Client: The target is myoglobin, the oxygen-storing protein of muscle, from a cartilaginous fish. The site is a largely helical surface, and my starting design is an 86-residue minibinder.

Target sequence: MVDWEKVNSVWSAVESDLTAIGQNILLRLFEQYPESQNHFPKFKNKSLGELKDTADIKAQADTVLSALGNIVKKKGSHSQPVKALAATHITTHKIPPHYFTKITTIAVDVLSEMYPSEMNAQVQAAFSGAFKIICSDIEKEYKAANFQG

Starting binder: SKLERRSRRLKKRYREYVREMRARIRSGEASRQERIDFRKAKRLYRERRRVERALERSDDPDSPETKANESRLNDLDVELYALMGW

Modelled complex:
């Protein structure tokens, strides 16, 4: 059973910092999985130093983290927005589904590093559980659409 | 308020997206799917403005109408952010 209330409580407490959180997540994604950077045309062929603190990376961070937060606010009743998100990523962005798991796993790490007081072991487990459900539901949409990336 | 800050962030992204898409359409660089997405994003944004105004008028944060509007706002914002770049 996912503790959605705990996840939402912590998310609300750090929500003013979403740009910084999202930038850290994206830069770490590109560092750990360099091929992932190729899925972002405006970031292709740029070093992490060139990307850091630019308007483009901040805008992407805001977009990613705002979408994720709005799914989290659904507290598991997220079928409709997850279907819409997956459809866009299948048809327009053409993103392999494994990147959702990579981003959300990195998100737990980044949140734990930036907010160690708020992100105790139980909160980390709650976030990981919530993200696992969200990613599993996204992957179901990919499977139904017969798309692997 | 949190609603005002949230909406300001989305509106800023939306204005940037509209500017970018109009330029891409004018130059012939926008794909068919991107043009379809753009029309859909404009329709969803109009609905979002109506939902936002309904939330601003709300006197009771616990009413079924307010909760339904909050839920719809969350759905709309996920889809809008997905269309606008993720």
């Amino acid at each position: 059973m996912v503790d959605w209330e705990k996840v939402n409580s912590v998310w609300s407490a750090v929500e003013s910092d979403l740009t910084a959180i999202g930038q850290n997540i994206l830069l770490r994604l590109f560092e750990q999985y360099p091929e992932s950077q190729n899925h972002f045309p405006k970031f292709k062929n740029k070093s992490l130093g060139e990307l850091k603190d630019t308007a483009d990376i901040k805008a992407q961070a805001d977009t990613v983290l705002s979408a994720l937060g709005n799914i989290v606010k659904k507290k598991g009743s997220h079928s409709q927005p997850v279907k819409a998100l997956a459809a866009t990523h299948i048809t327009t962005h053409k993103i392999p589904p494994h990147y959702f798991t990579k981003i959300t796993t990195i998100a737990v790490d980044v949140l734990s590093e930036m907010y160690p007081s708020e992100m105790n072991a139980q909160v980390q487990a709650a976030f990981s559980g919530a993200f696992k459900i969200i990613c599993s539901d996204i992957e179901k949409e990919y499977k139904a659409a017969n798309f692997q990336g | 308020s949190k609603l005002e800050r949230r909406s300001r962030r989305l509106k800023k992204r939306y204005r940037e997206y509209v500017r970018e898409m109009r330029a891409r359409i004018r130059s012939g660089e926008a794909s068919r799917q991107e043009r379809i997405d753009f029309r859909k994003a404009k329709r969803l944004y109009r609905e979002r403005r109506r939902v936002e105004r309904a939330l601003e008028r709300s006197d009771d944060p616990d009413s079924p109408e307010t909760k339904a509007n909050e839920s719809r706002l969350n759905d709309l914002d996920v889809e809008l952010y997905a269309l606008m770049g993720w």

Consultant: The binder's third helix lies along target residues from Q60 to H93, with its first and second helices adding contacts. All structures and binding outcomes here are computed predictions, not measurements.

Client: What do the binder substitutions V18->S and N74->D do together?

Consultant: V18, in the first helix, has no stable target contact, while N74, in the third, rests against target K73. This design is predicted to bind worse. S18 still has no partner, and D74 forms a salt bridge with K73, but binder V78 loses target L85. That lost packing may outweigh the charge pair, though either substitution could be responsible.

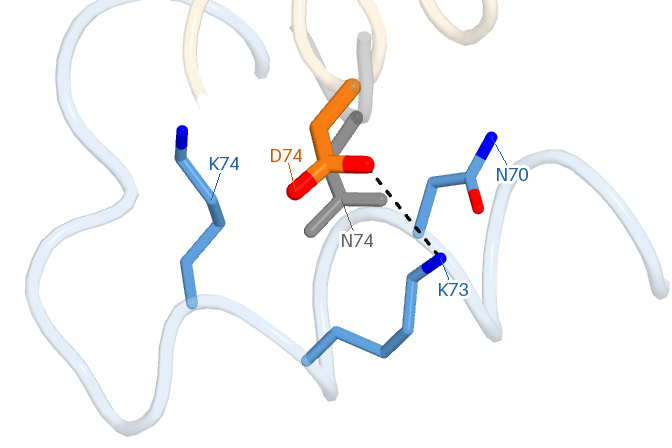
Binder N74->D near target N70, K73 and K74, with the old side chain gray, the new one orange and target residues blue. In every panel, a dashed line is a polar contact in that particular model; the discussion ignores those that don't recur across predictions.

Client: What about R6->D?

Consultant: R6, in the first helix, hydrogen bonds to target N70 and sits near the positive target K73. The prediction is better binding, so this becomes the parent sequence, on which new designs are built. D6 forms a salt bridge with K73, while binder K2 pairs with target E15 and binder N74 engages N70. Turning repulsion into attraction probably outweighs placing D6 near the negative E15 and losing some packing on target P81 and L85.

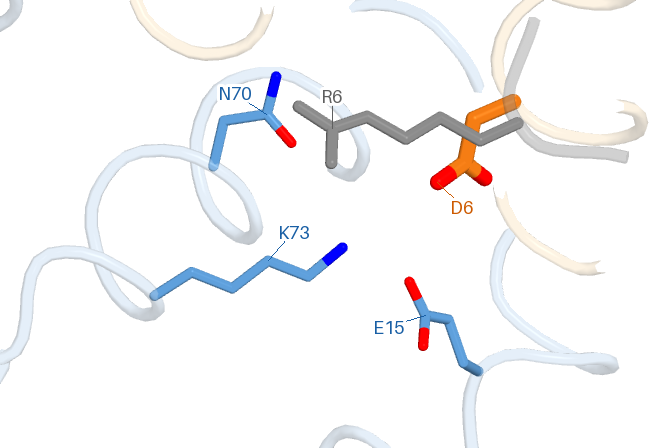
Binder R6->D beside target E15, N70 and K73.

Client: And Q33->Y with A82->V?

Consultant: Q33, in the second helix, touches target T92. A82, in the third, nestles against target L85 and T88, with a backbone hydrogen bond to target H93. The pair is predicted to bind far worse. Both new residues keep the packing, but the H93 bond disappears. Branched valine may fit this helical position poorly, although tyrosine could share the blame.

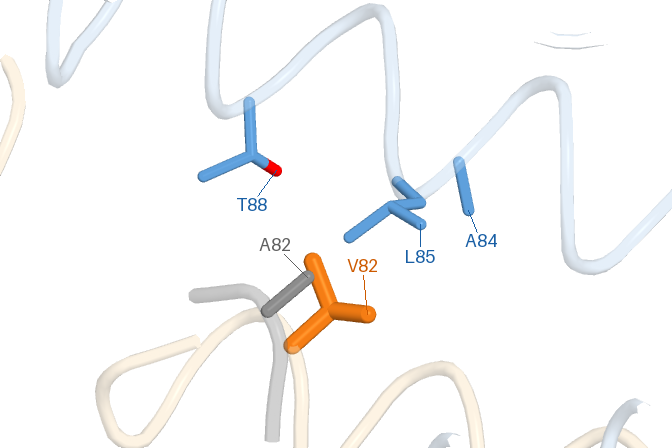
Binder A82->V with target A84, L85 and T88.

Client: How does D75->A with G85->S fare?

Consultant: Both sit in the third helix. D75 forms a salt bridge with target K74 and touches target Q80, while G85 has a backbone hydrogen bond to target Q60. Predicted binding is much worse. A75 meets target Q80 and P81 without the salt bridge, S85 bonds to target H93 instead of Q60, and binder W86 loses target F100. The missing charge pair is a plausible cause, but this design doesn't isolate it.

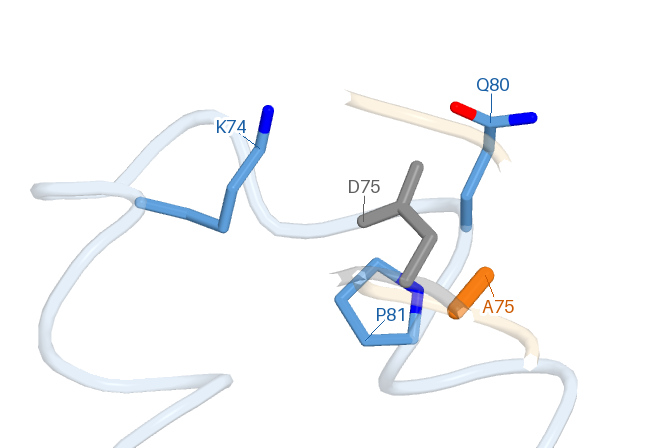
Binder D75->A near target K74, Q80 and P81.

Client: What happens with R9->T?

Consultant: R9 reaches from the first helix to lie against target D62 in a salt bridge. The threonine version is expected to bind far worse. T9 only grazes target S66, so it seems too short to replace the contact that arginine makes in this parent sequence.

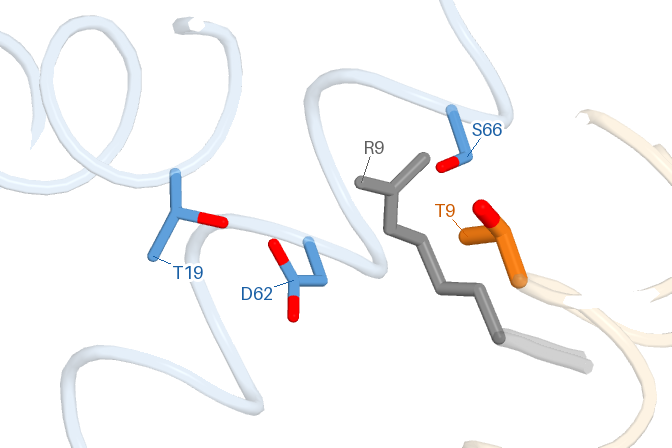
Binder R9->T with target T19, D62 and S66.

Client: And N74->E?

Consultant: N74 now leans on target N70 and hydrogen bonds to its backbone. With glutamate, modelled binding is much worse. E74 stays on N70 and adds a salt bridge to target K74, but binder D6 loses its bridge to target K73 and binder W86 leaves target F100. Those losses may cancel the benefit, despite some added packing elsewhere.

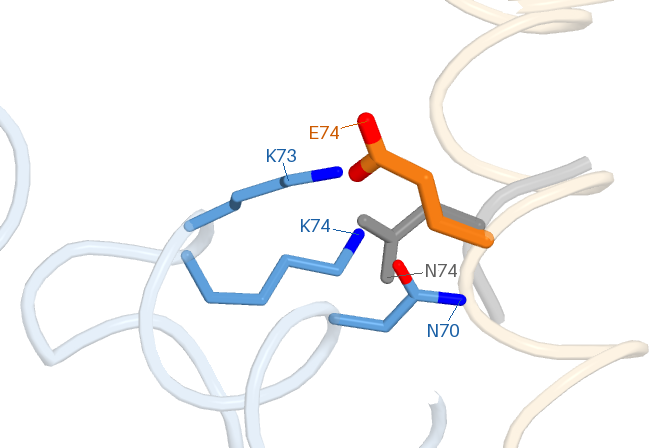
Binder N74->E beside target N70, K73 and K74.

Client: What about N74->L?

Consultant: This replaces the same asparagine on target N70. The design is predicted to bind better, and L74 joins D6 in the parent sequence. Leucine has a backbone hydrogen bond to N70 and lies across target N70, K73 and K74, while binder D75 regains target P81. Lysines have long hydrocarbon stems, and covering them appears to suit this position more than pairing with their charged tips.

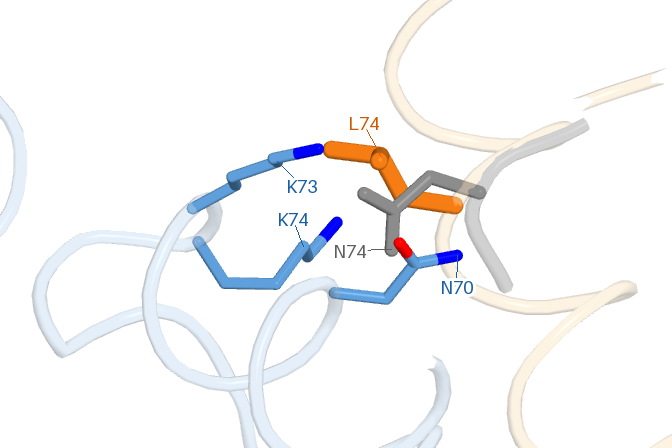
Binder N74->L beside target N70, K73 and K74.

Client: How about L83->I with W86->P?

Consultant: L83, late in the third helix, brushes target T88, and the terminal W86 rests on target H89 and H93. Binding is predicted to be far worse. No reliable bound arrangement emerges, so there are no new contacts to explain the result or separate the substitutions.

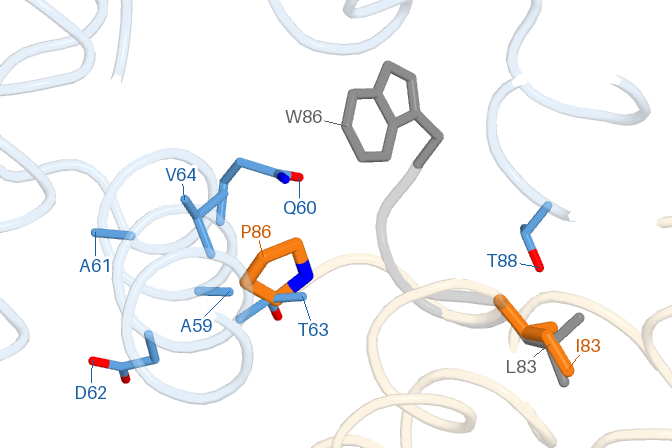
Binder W86->P and L83->I, overlaid on the parent sequence's pose, near target Q60, T63, V64 and T88.

Client: And L83->I with D77->G?

Consultant: D77, also in the third helix, only skims target N70, as L83 does target T88. Here better binding is predicted, and both substitutions enter the parent sequence. G77 still skims N70, and I83 lightly touches target T88 and H93. Binder Q33 gains target T91 and binder W86 gains target H39, while the D6 salt bridge, the L74 backbone bond and A82's packing on T88 are lost. The binder may settle differently, but the contacts don't clearly explain the gain or credit either substitution.

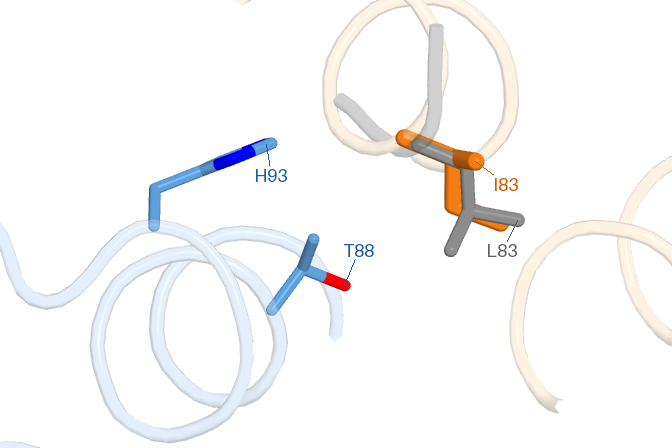
Binder L83->I near target T88 and H93.

Client: What does R13->E do?

Consultant: R13, in the first helix, lies near another positive charge, target K42. Predicted binding hardly changes, so the parent sequence stays. E13 touches and hydrogen bonds to target T63, an exchange that apparently adds little.

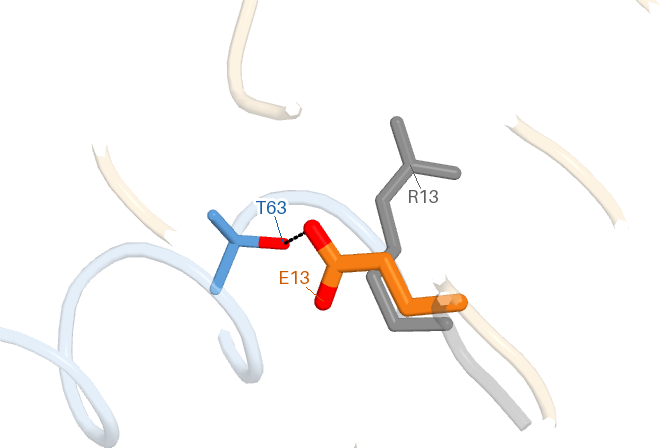
Binder R13->E with target T63.

Client: And R9->L?

Consultant: In the current parent sequence, R9 merely brushes target S66. Leucine is predicted to bind about as well and isn't kept. L9 lies against target D62, and binder K2 gains a hydrogen bond to target S12. Unlike in the threonine design, there is no arginine salt bridge to lose, which may explain the tolerance.

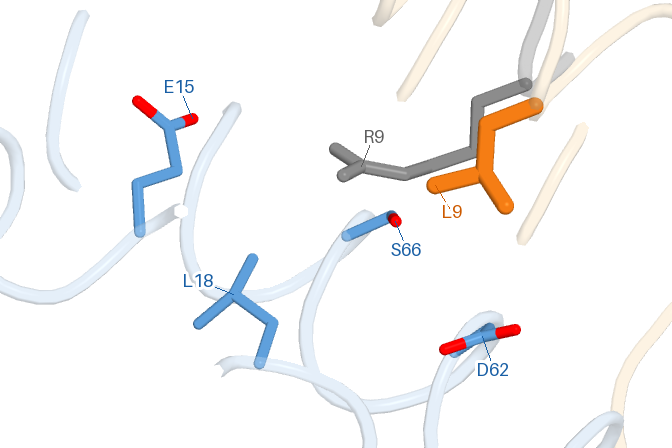
Binder R9->L among target E15, L18, D62 and S66.

Client: What about G85->Q?

Consultant: G85 makes its backbone hydrogen bond to target Q60. The computed outcome is essentially unchanged, and glycine stays. Q85 meets target T63 and hydrogen bonds to target H89, while binder W86 gives up target H89 and I95 and picks up P41. The neighbors seem to trade contacts without a net gain.

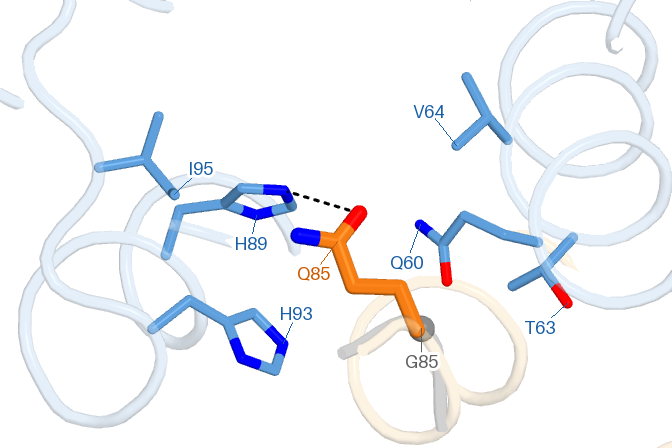
Binder G85->Q near target Q60, T63, H89 and I95.

Client: How does W86->T fare?

Consultant: W86 sits among target H39, F40, H89, H93 and I95, hydrogen bonding to H89. The design is predicted to bind similarly and isn't carried forward. T86 keeps F40 and H93 and adds a backbone hydrogen bond to target Q60. The large ring apparently contributes less than its broad contact suggests.

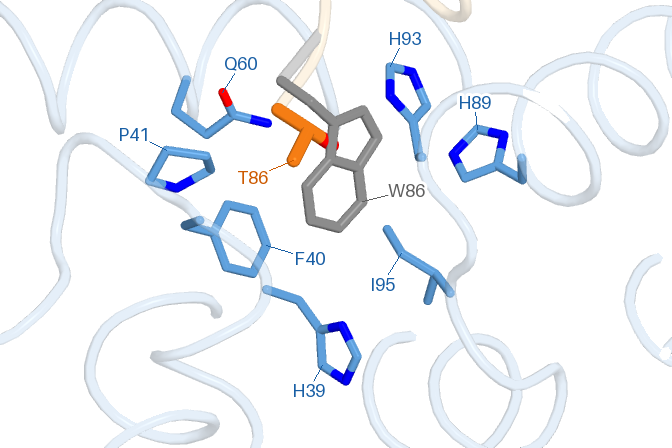
Binder W86->T among target H39, F40, Q60, H89, H93 and I95.

Client: And D75->A by itself?

Consultant: D75 pairs with target K74 and rests against target P81. Alanine makes predicted binding far worse, with no dependable placement of the binder. Since nothing else changes, aspartate itself matters, most likely through its salt bridge.

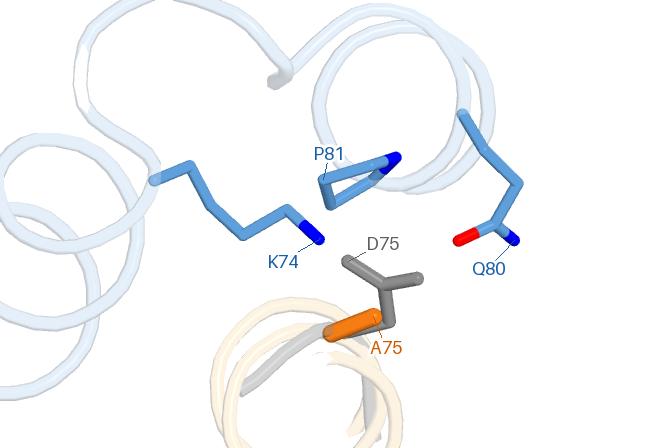
Binder D75->A, overlaid on the parent sequence's pose, near target K74, Q80 and P81.

Client: What about W86->P by itself?

Consultant: Tryptophan again starts among the target's histidines, F40 and I95. Expected binding is about the same, and the parent sequence stands. P86 touches target F40, H93 and I95. This design differs from the earlier proline design only in having G77 rather than D77, so tolerance at the terminus appears to depend on position 77.

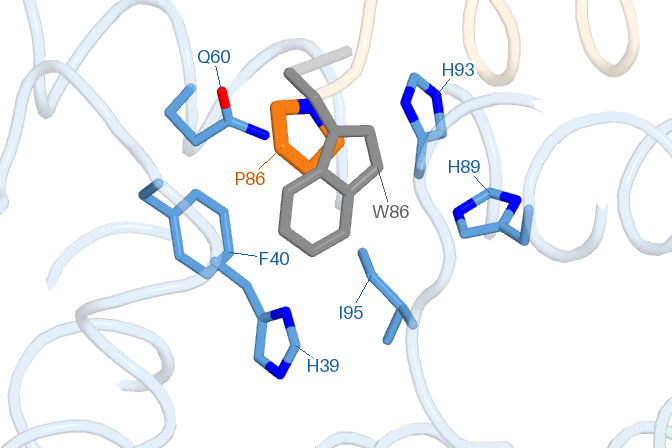
Binder W86->P near target F40, H89, H93 and I95.

Client: What do G77->S and A82->Y do?

Consultant: G77 scarcely reaches target N70, while A82 lies on target L85 and keeps its backbone bond to target H93. This design is predicted to bind much worse, and its position on the target is uncertain. Tyrosine may be too bulky for alanine's space, which would fit the valine result, but neither design changes position 82 alone.

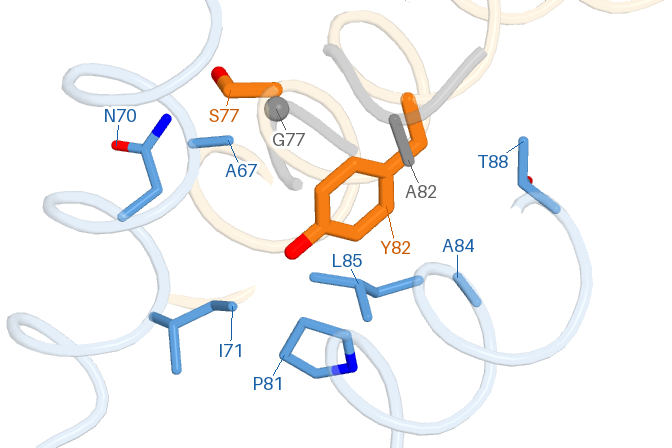
Binder A82->Y and G77->S near target N70, A84, L85 and T88.

Client: And R9->M?

Consultant: R9 has just its glancing contact with target S66. The prediction shows no real change in binding, so arginine remains. M9 lies against target L18 and D62. As with leucine, extra nonpolar contact here seems acceptable but of little value.

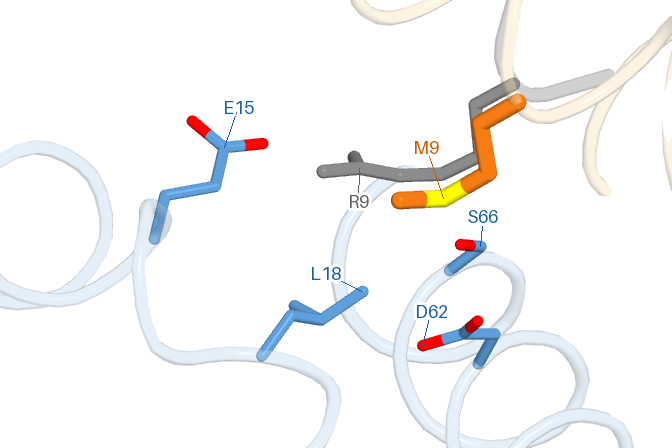
Binder R9->M among target E15, L18, D62 and S66.

Client: How about K2->N with G77->R?

Consultant: K2, at the start of the first helix, forms a salt bridge with target E15 but sits near the positive target K73. G77 skims target N70. Modelled binding stays level, and neither substitution is kept. N2 has no lasting contact, whereas R77 rests on N70 and hydrogen bonds to it. Binder R5 moves near E15 and K73, and binder D6 regains its bridge to K73. Gains and losses may balance.

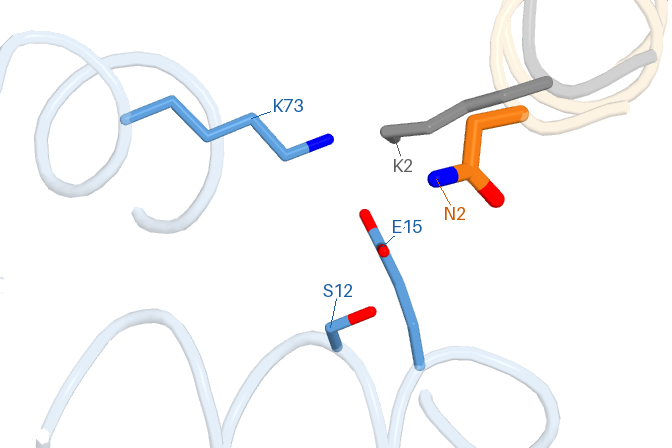
Binder K2->N with target S12, E15 and K73.

Client: And E16->Q with A82->S?

Consultant: E16, in the first helix, grazes target A59, and A82 contacts target L85 and H93. The pair is predicted to bind about equally well and isn't adopted. Q16 brushes target D56 and A59, while S82 keeps alanine's contacts and adds target T88. Binder R13 and G85 gain hydrogen bonds to target T63 and H93, respectively. Serine is probably small enough to fit at 82.

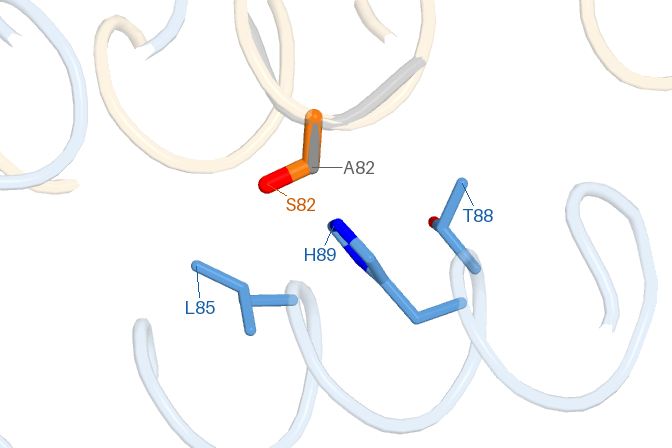
Binder A82->S near target L85, T88 and H89.

Client: Which design is best overall?

Consultant: The one carrying R6->D, N74->L, D77->G and L83->I. It is predicted to bind far better than the starting design, with a confidently modelled interface.

Final binder: SKLERDSRRLKKRYREYVREMRARIRSGEASRQERIDFRKAKRLYRERRRVERALERSDDPDSPETKANESRLLDLGVELYAIMGW

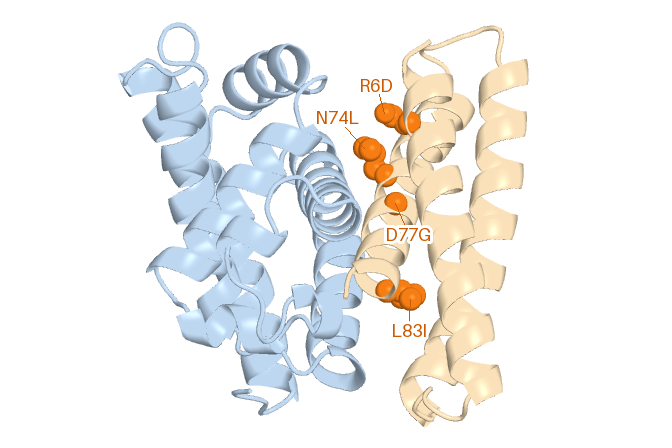
The final complex, with the target pale blue, the binder pale orange and side chains that differ from the start as orange spheres.

Client: So what does this target want from a binder?

Consultant: The predictions favor an interface carried by the binder's third helix, with aspartate at 75 to pair with target K74, and leucine rather than an acid at 74 to cover the neighboring lysine stems. Binder V78 lies against target I71, P81 and L85, and binder Y81 against target T63, S66 and A67, though neither is varied. Position 82 seems to need a small side chain, judging from paired substitutions. G77 and I83 are favored together, for unclear reasons.

In the first helix, the predictions favor aspartate over arginine at 6, near target K73, although its salt bridge comes and goes. In the final sequence, binder positions 9, 13, 85 and 86 accept the alternatives tried without improving. The predictions argue against removing D75, putting bulk at 82, or shortening R9 while it pairs with target D62. Tolerance can shift with the parent sequence, and a new salt bridge needs weighing against the contacts lost elsewhere.